The starting design is a nanobody directed at a NUDIX domain-containing protein from Lachnospiraceae. The structures and outcomes below all come from computational prediction rather than measurement, so real binding may differ.

Target: MTVGCGVLIENEKGEVLLQKRSDTGEWCVPGGALEPGETYIEAATRELSEEVGIKVSDLKLFGLYSGDDREIHYPNGDVVYSLSVIFITKSFTGEISNSDSEVLDHRFFDKNSIPKELFYADARPILDWAKGKKEITVE

Starting nanobody: QVQLVESGGGLVRTGGSLRLSCAASGSIGGFLWRKWYRQAPGLQREWIATIWAGDLALYASSVEGRFTGSRENEETVYLYLNNLEPEDTAVYYCEVLAKLGGARYWGQGTQVTVSS

The predicted pose of the binder on its target:
């Protein structure tokens, strides 16, 4: 079992940053697994620096996601049950880069132009964001 | 060997409704997602809906508000087609990502014909 820490990053145009996975070609929320000894915010900040090459700050809790259909099937055959902690922020610095071979692309999307190919584990937070949900999700 | 079977198509008048079914012939342990497509004669296959766990869904603009996906059980899902128009005439296909083994399956399609 792992805890995934992801960040919904909004730009000044109100668009959200998604990343395209190399294994499935599906769009997901940038982030990664919590390591032993890290707080949720530390993990999210580290993963955004490692995956995207940006420094994020002022992270607010967007939602907690658990329950059924949290099994992540990796290309090496591993199956991991992954709980998700999702933050949101408008505060980031740096230039977006592809520093991780597991990611094909990073792109900002308007709430009305969410790609149809969403990674199933991130579909809920992405669509919650697109709908303008203001209540923190606890599932 | 697991197979997907779409059913529930047929001939219906403009403004009518149909319920399409997508059923697995064996155990797939549930769905990680299910996608619906349609193909009218002479046209390319068009994506129309993706439904994830908990009936979370995204619809193409051409069908949004009229079509609704739902889960019946771990091996069967539905697509409700409401307020049908002649332009909805097509063969409708289901694709699923199965929870068991992470495998993808396609069905053979079911014909929907909408008359004026």

Numbering runs sequentially along each chain, without an antibody numbering scheme.

The nanobody lays CDR2 against a target helix. Its W52 rests on the target's Y120, A123 and L127 and on the nearby loop residue L118, while its L56 lies along A123, R124 and L127. Binder residues L32 and L97 also lean on Y120.

Beside this largely hydrophobic patch is an acidic target loop, where the binder's K99 forms salt bridges with D68 and D69, and its L32 and A53 touch D69. Elsewhere, the binder's K35 pairs with E117, its W33 hydrogen-bonds to E26, and its W47 and L58 sit against K116.

Each trial mutates the reference, meaning the best design so far, and is compared with it.

## Trial 1: W52L+K99S

W52L+K99S is predicted to bind far worse than the starting design. The variant cannot be placed reliably on the target, so only the old contacts offer clues. Leucine is much smaller than the tryptophan that spans the target's L118, Y120, A123 and L127, and serine has neither the charge nor the reach of the lysine that pairs with D68 and D69. Either mutation could be responsible.

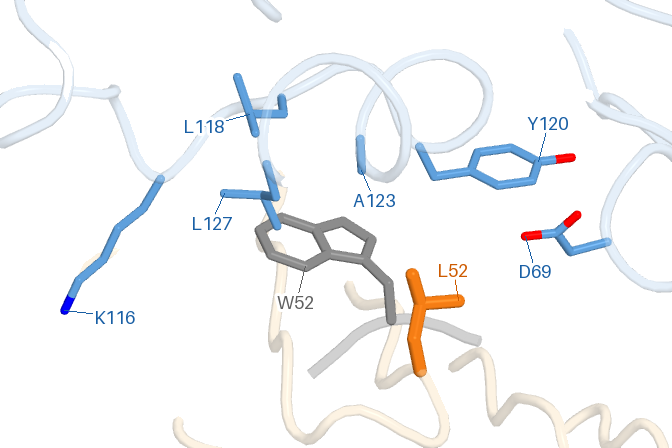
W52L near target residues D69, L118, Y120, A123 and L127, with the old side chain gray, the new one orange and the target's residues blue. Throughout, dashed lines are the polar contacts of just the one model drawn; the text counts only contacts that most of the models share.

## Trial 2: L58Y

With L58Y alone, predicted binding is far worse. The leucine in CDR2 lies against the target's K116, and with tyrosine there the model settles on no dependable arrangement. A bulkier ring might be awkward in this design, but no new contacts are available to confirm that.

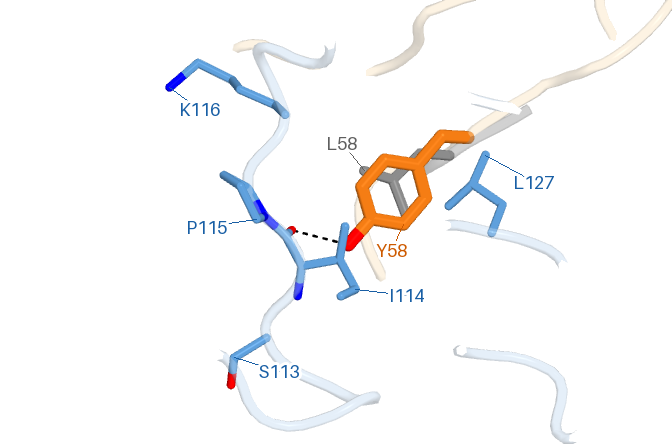
L58Y beside target residues I114, P115, K116 and L127.

## Trial 3: W52L

W52L by itself is also predicted to bind far worse, again without a trustworthy pose. This mutation is therefore damaging even with K99 intact. Leucine is still hydrophobic, which suggests that the patch around the target's Y120 and A123 needs the broad, flat surface of the indole ring.

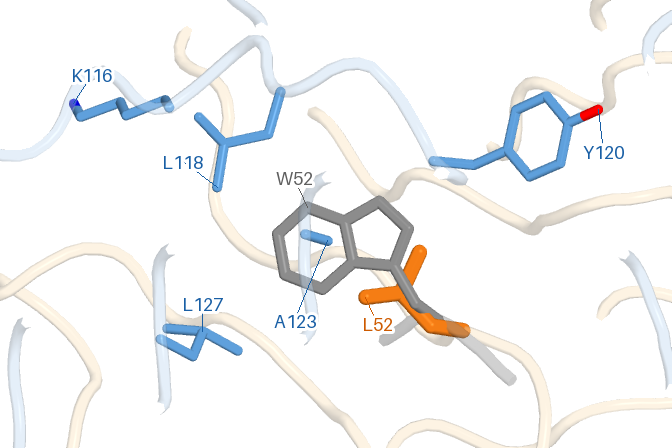
W52L with target residues K116, L118, Y120, A123 and L127.

## Trial 4: L56V+K99H

The prediction for L56V+K99H is much worse binding, and its placement is uncertain. Valine shortens a side chain that lies along the target's A123, R124 and L127. Histidine is shorter than lysine and mostly uncharged at neutral pH, so it is probably a poor partner for D68 and D69. The two effects cannot be separated here.

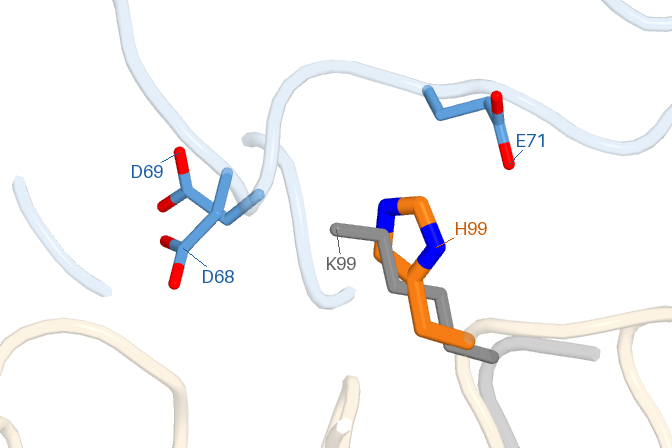
K99H next to target residues D68, D69 and E71.

## Trial 5: G101K

G101K leaves predicted binding about the same. The CDR3 glycine only grazes the target's H73, and the lysine finds no lasting partner. Adding positive charge seems to achieve little when it does not meet an acidic side chain. The starting design remains the reference.

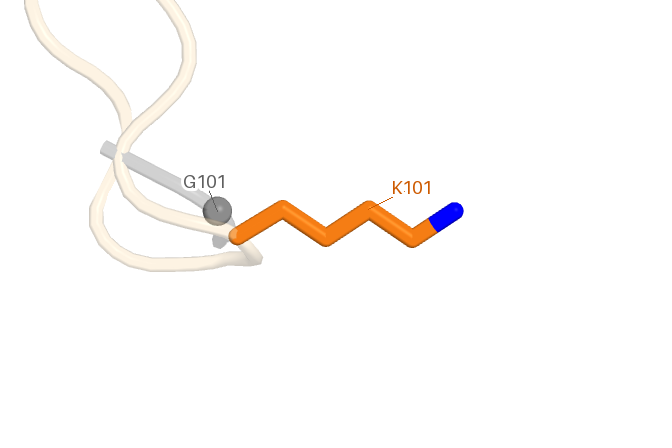
G101K, with no target residue near enough to be drawn.

## Trial 6: L32H+K99R

L32H+K99R is predicted to bind better and becomes the reference. Where L32 simply touches the target's D69 and Y120, H32 hydrogen-bonds to D69, keeps the Y120 contact and also meets E71. R99 retains the salt bridges to D68 and D69, lies against D69 and adds a salt bridge to E71.

Both suit the local chemistry. Histidine offers a polar ring at the boundary between an aromatic and an acidic residue, and arginine's wide guanidinium group can engage several carboxylates at once. The gain belongs to the pair, since neither is tested alone.

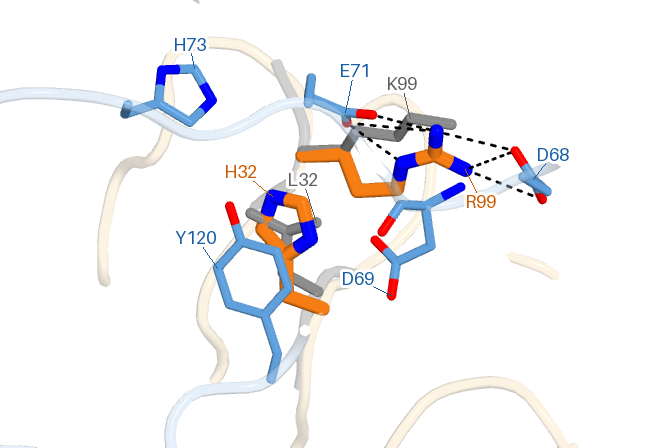
L32H+K99R among target residues D68, D69, E71, H73 and Y120.

## Trial 7: L58D+R99S

Combining L58D+R99S gives a design predicted to bind far worse than the new reference. No convincing pose emerges. Serine cannot reproduce the arginine's salt bridges to the target's D68, D69 and E71, which is a plausible cause. Aspartate also brings a charge to a spot where L58 lightly brushes I114, P115, K116 and L127, and that may contribute.

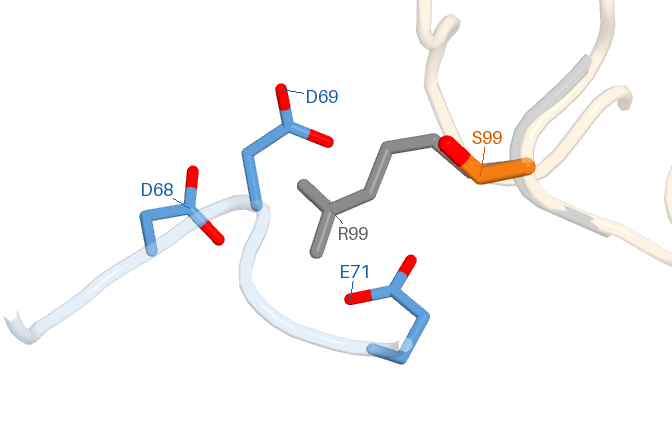
R99S near target residues D68, D69 and E71, with the variant overlaid on the earlier design's pose.

## Trial 8: A57I+R99H

A57I+R99H is likewise expected to bind much worse. H99 touches the target's E71 but makes none of the arginine's salt bridges, and the binder's H32 loses its own contact with E71. At position 57, alanine skims L127, while isoleucine holds no consistent contact. The missing charge pairs look like the larger problem, although A57I is not cleared.

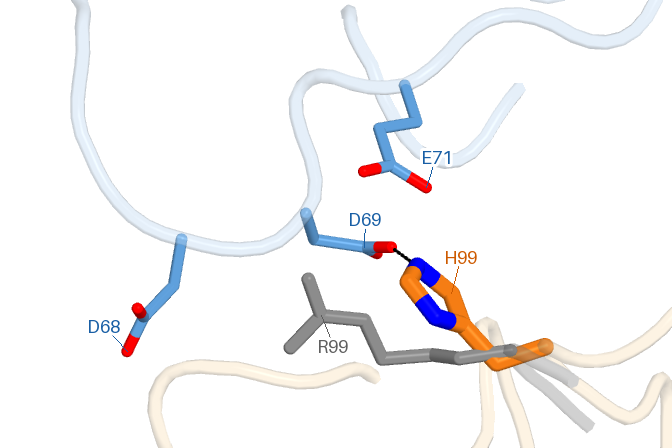
R99H facing target residues D68, D69 and E71.

## Trial 9: G102N

Predicted binding is better with G102N, so it joins L32H+K99R in the reference. The CDR3 glycine hardly reaches the target's H73, whereas asparagine settles against it. A small polar side chain suits a histidine neighbor, and the added contact probably accounts for the gain. Replacing glycine may also make the loop less floppy.

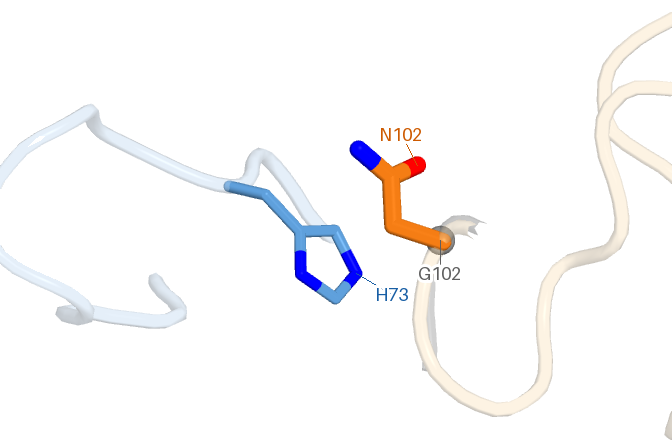
G102N beside target residue H73.

## Trial 10: H32M+L97M

The double mutant H32M+L97M is predicted to bind far worse. M32 touches the target's H73 and Y120 but gives up the hydrogen bond to D69. M97 does not keep the leucine's contact with Y120, and the binder's R99 loses its salt bridge to D68. The flexible methionines appear to loosen both the acidic loop and the packing around Y120, in unknown proportions.

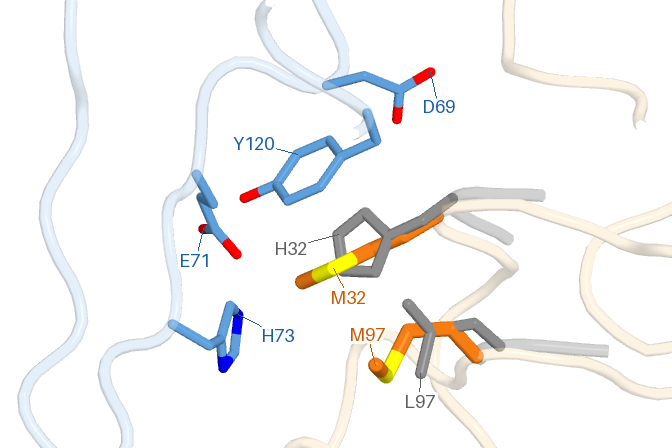
H32M+L97M with target residues D69, E71, H73 and Y120.

## Trial 11: H32L+W52Y

For H32L+W52Y, the model again predicts far worse binding. L32 keeps the target's Y120 but loses D69. Y52 hydrogen-bonds to the backbone of L118 and still covers Y120 and A123, yet no longer reaches L127. The binder's R99 trades its salt bridges with D68 and D69 for a hydrogen bond to the D68 backbone.

The new backbone bonds apparently do not make up for these losses. With both positions changed, the cost of tyrosine itself remains unclear.

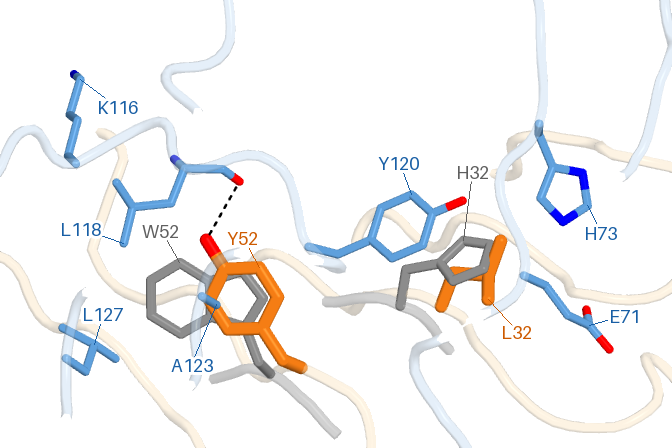
H32L+W52Y near target residues E71, H73, L118, Y120, A123 and L127.

## Trial 12: H32N

H32N on its own is predicted to bind far worse. Asparagine stays against the target's Y120 but misses the hydrogen bond to D69. The binder's R99 shifts toward D68, contacting it and bonding to its backbone, and loses its salt bridges to D69 and E71.

This single mutation shows that polarity alone is not enough at position 32. The histidine ring seems to have the right reach and shape to hold D69, which may in turn help position R99.

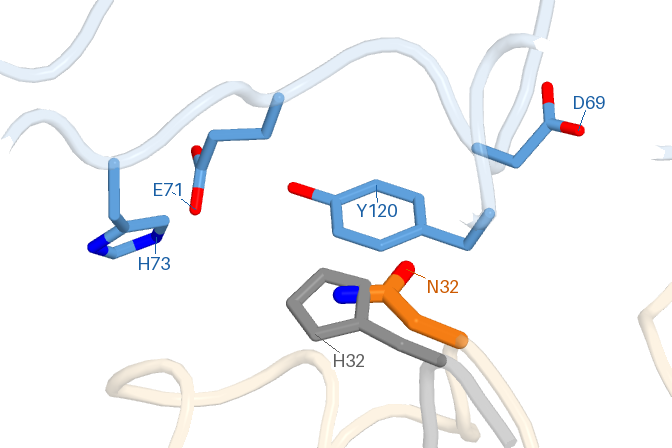
H32N with target residues D69, E71, H73 and Y120.

## Trial 13: L58N

L58N makes little difference to predicted binding. In the reference, L58 is only loosely in touch with the target's I114, P115, K116 and L127. Asparagine rests against L127, while the binder's W33 loses its hydrogen bond to E26. These changes may offset each other, or both may be minor. The mutation is not carried forward.

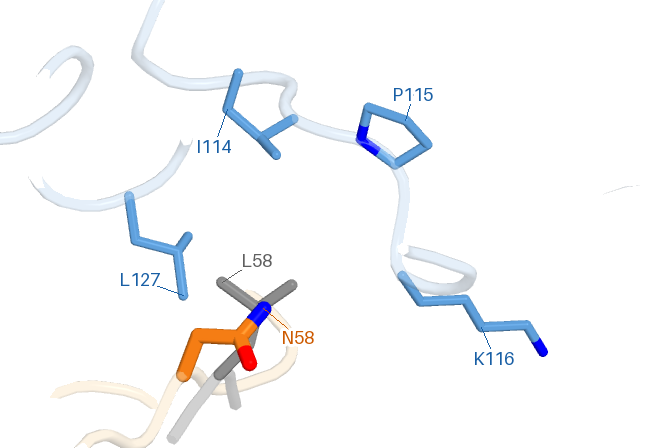
L58N beside target residues I114, P115, K116 and L127.

## Trial 14: L58Y

On this reference, L58Y is predicted to bind about as well as leucine and is not kept. Tyrosine hydrogen-bonds to the backbone of the target's I114 and lies against I114, K116 and L127, so more contact does not automatically mean a better design.

The same mutation is very costly in trial 2. Perhaps H32, R99 and N102 now steady the pose enough to accommodate it, but the contacts do not establish why the two results differ.

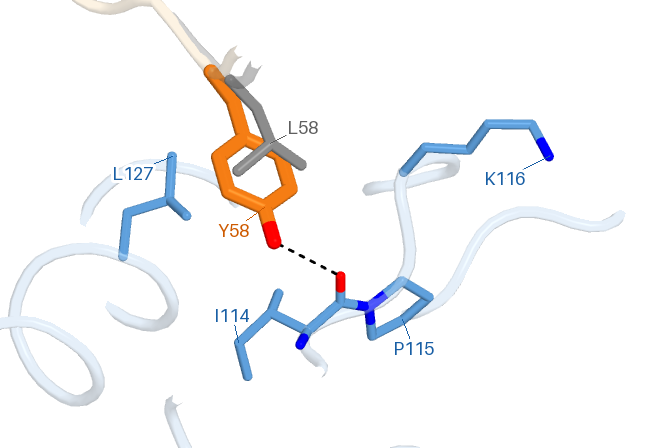
L58Y with target residues I114, P115, K116 and L127.

## Trial 15: W52L+G54S

W52L+G54S comes out far worse in predicted binding, and the complex cannot be modelled with confidence. Serine replaces a glycine whose backbone hydrogen-bonds to the target's R124, but its effect is hidden by W52L, which is damaging alone in trial 3. The improved CDR1 and CDR3 contacts do not rescue this pair.

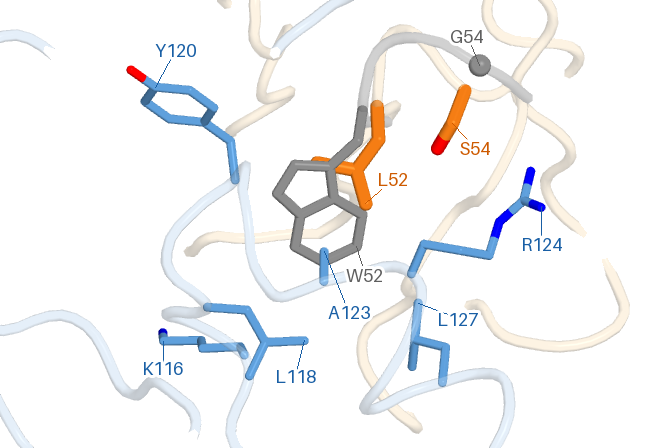
W52L+G54S near target residues L118, Y120, A123, R124 and L127.

## Trial 16: H32L+G54Y

H32L+G54Y is predicted to bind much worse. Leucine touches the target's D69 and Y120, but its side chain cannot hydrogen-bond. Y54 lacks the glycine's backbone bond to R124 and only brushes D68. The binder's R99 also loses E71, and a new hydrogen bond from N102 to H73 does not appear to compensate. The result fits the other replacements of H32, though G54Y may share the blame.

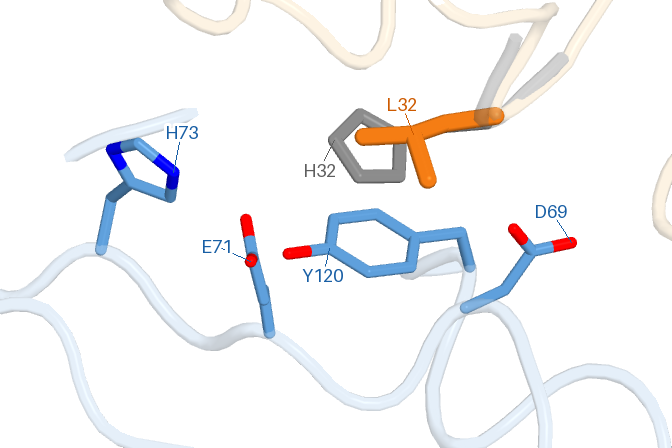
H32L with target residues D69, E71, H73 and Y120.

## Trial 17: F31D+G54H

With F31D+G54H, the design is predicted to bind worse, though less severely than in the previous trial. Binder position 31 stays at the fringe of the target's D69, but now places a negative charge near that acidic loop. H54 leans on D68 and loses the backbone bond to R124. Charge repulsion, the lost bond or both could explain the decline.

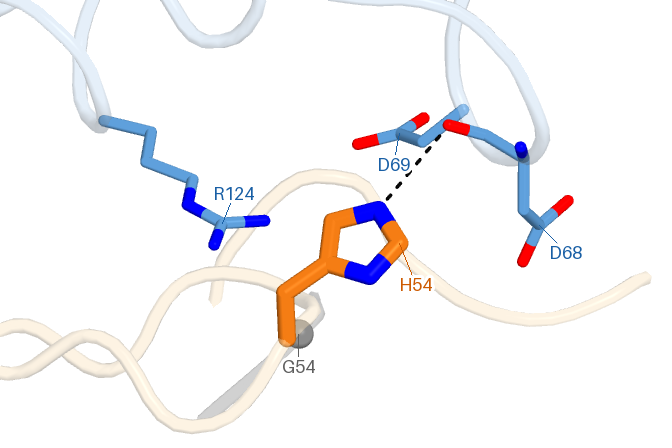
G54H near target residues D68, D69 and R124.

## Trial 18: K35R+G54V

K35R+G54V is predicted to bind about the same, so the reference stands. Where K35 forms a salt bridge with the target's E117, R35 forms one with E26 and merely rests against E117. V54 makes no persistent contact, but the binder's D55 now pairs with R124, and W52 gains a hydrogen bond to the L118 backbone. R99 loses E71.

Gains and losses seem to balance, which suggests that the G54 backbone bond can be spared when R124 finds another partner.

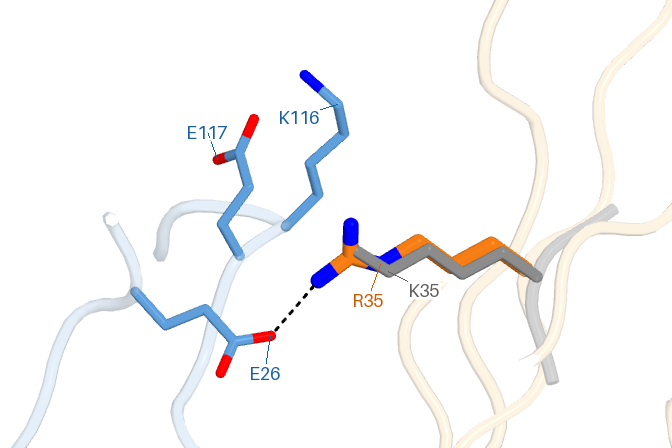
K35R with target residues E26, K116 and E117.

## The resulting design

The best design overall is the one from trial 9, carrying L32H+K99R+G102N. It is predicted to bind far better than the start, with moderate confidence in the modelled interface.

Final nanobody: QVQLVESGGGLVRTGGSLRLSCAASGSIGGFHWRKWYRQAPGLQREWIATIWAGDLALYASSVEGRFTGSRENEETVYLYLNNLEPEDTAVYYCEVLARLGNARYWGQGTQVTVSS

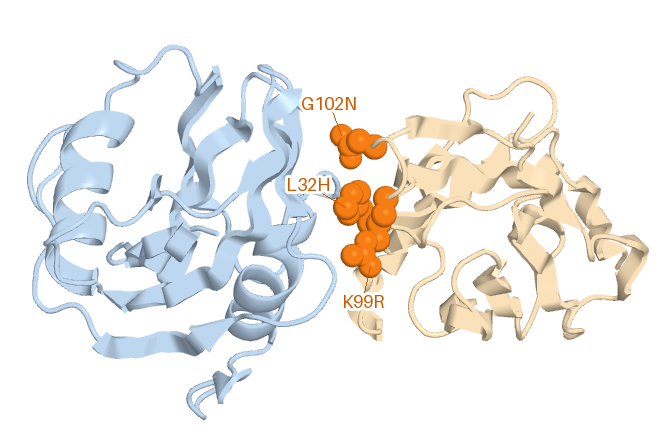
The whole final complex, with the target pale blue, the binder pale orange and the side chains that differ from the start as orange spheres.

## What this target wants from a binder

The predictions favor a large aromatic anchor next to a well-placed polar network. Tryptophan at binder position 52 covers the target's L118, Y120, A123 and L127, with L56 and L97 supplying nearby hydrophobic contact. At the acidic loop, they favor histidine at 32, bonding to D69 while touching Y120, together with arginine at 99 for D68, D69 and E71. Asparagine at 102 extends the interface to H73.

Other positions look more forgiving. In the improved design, position 58 accepts asparagine or tyrosine without gain, and K35R+G54V is tolerated, although the glycine's backbone bond to R124 is a reasonable one to keep.

The clearest things to avoid are shrinking W52 to leucine and replacing H32, even with polar asparagine. Variants that lose the positive charge at 99, put an aromatic at 54 or add an acid near D69 also have worse predicted binding, though each of those changes is tested only alongside another mutation.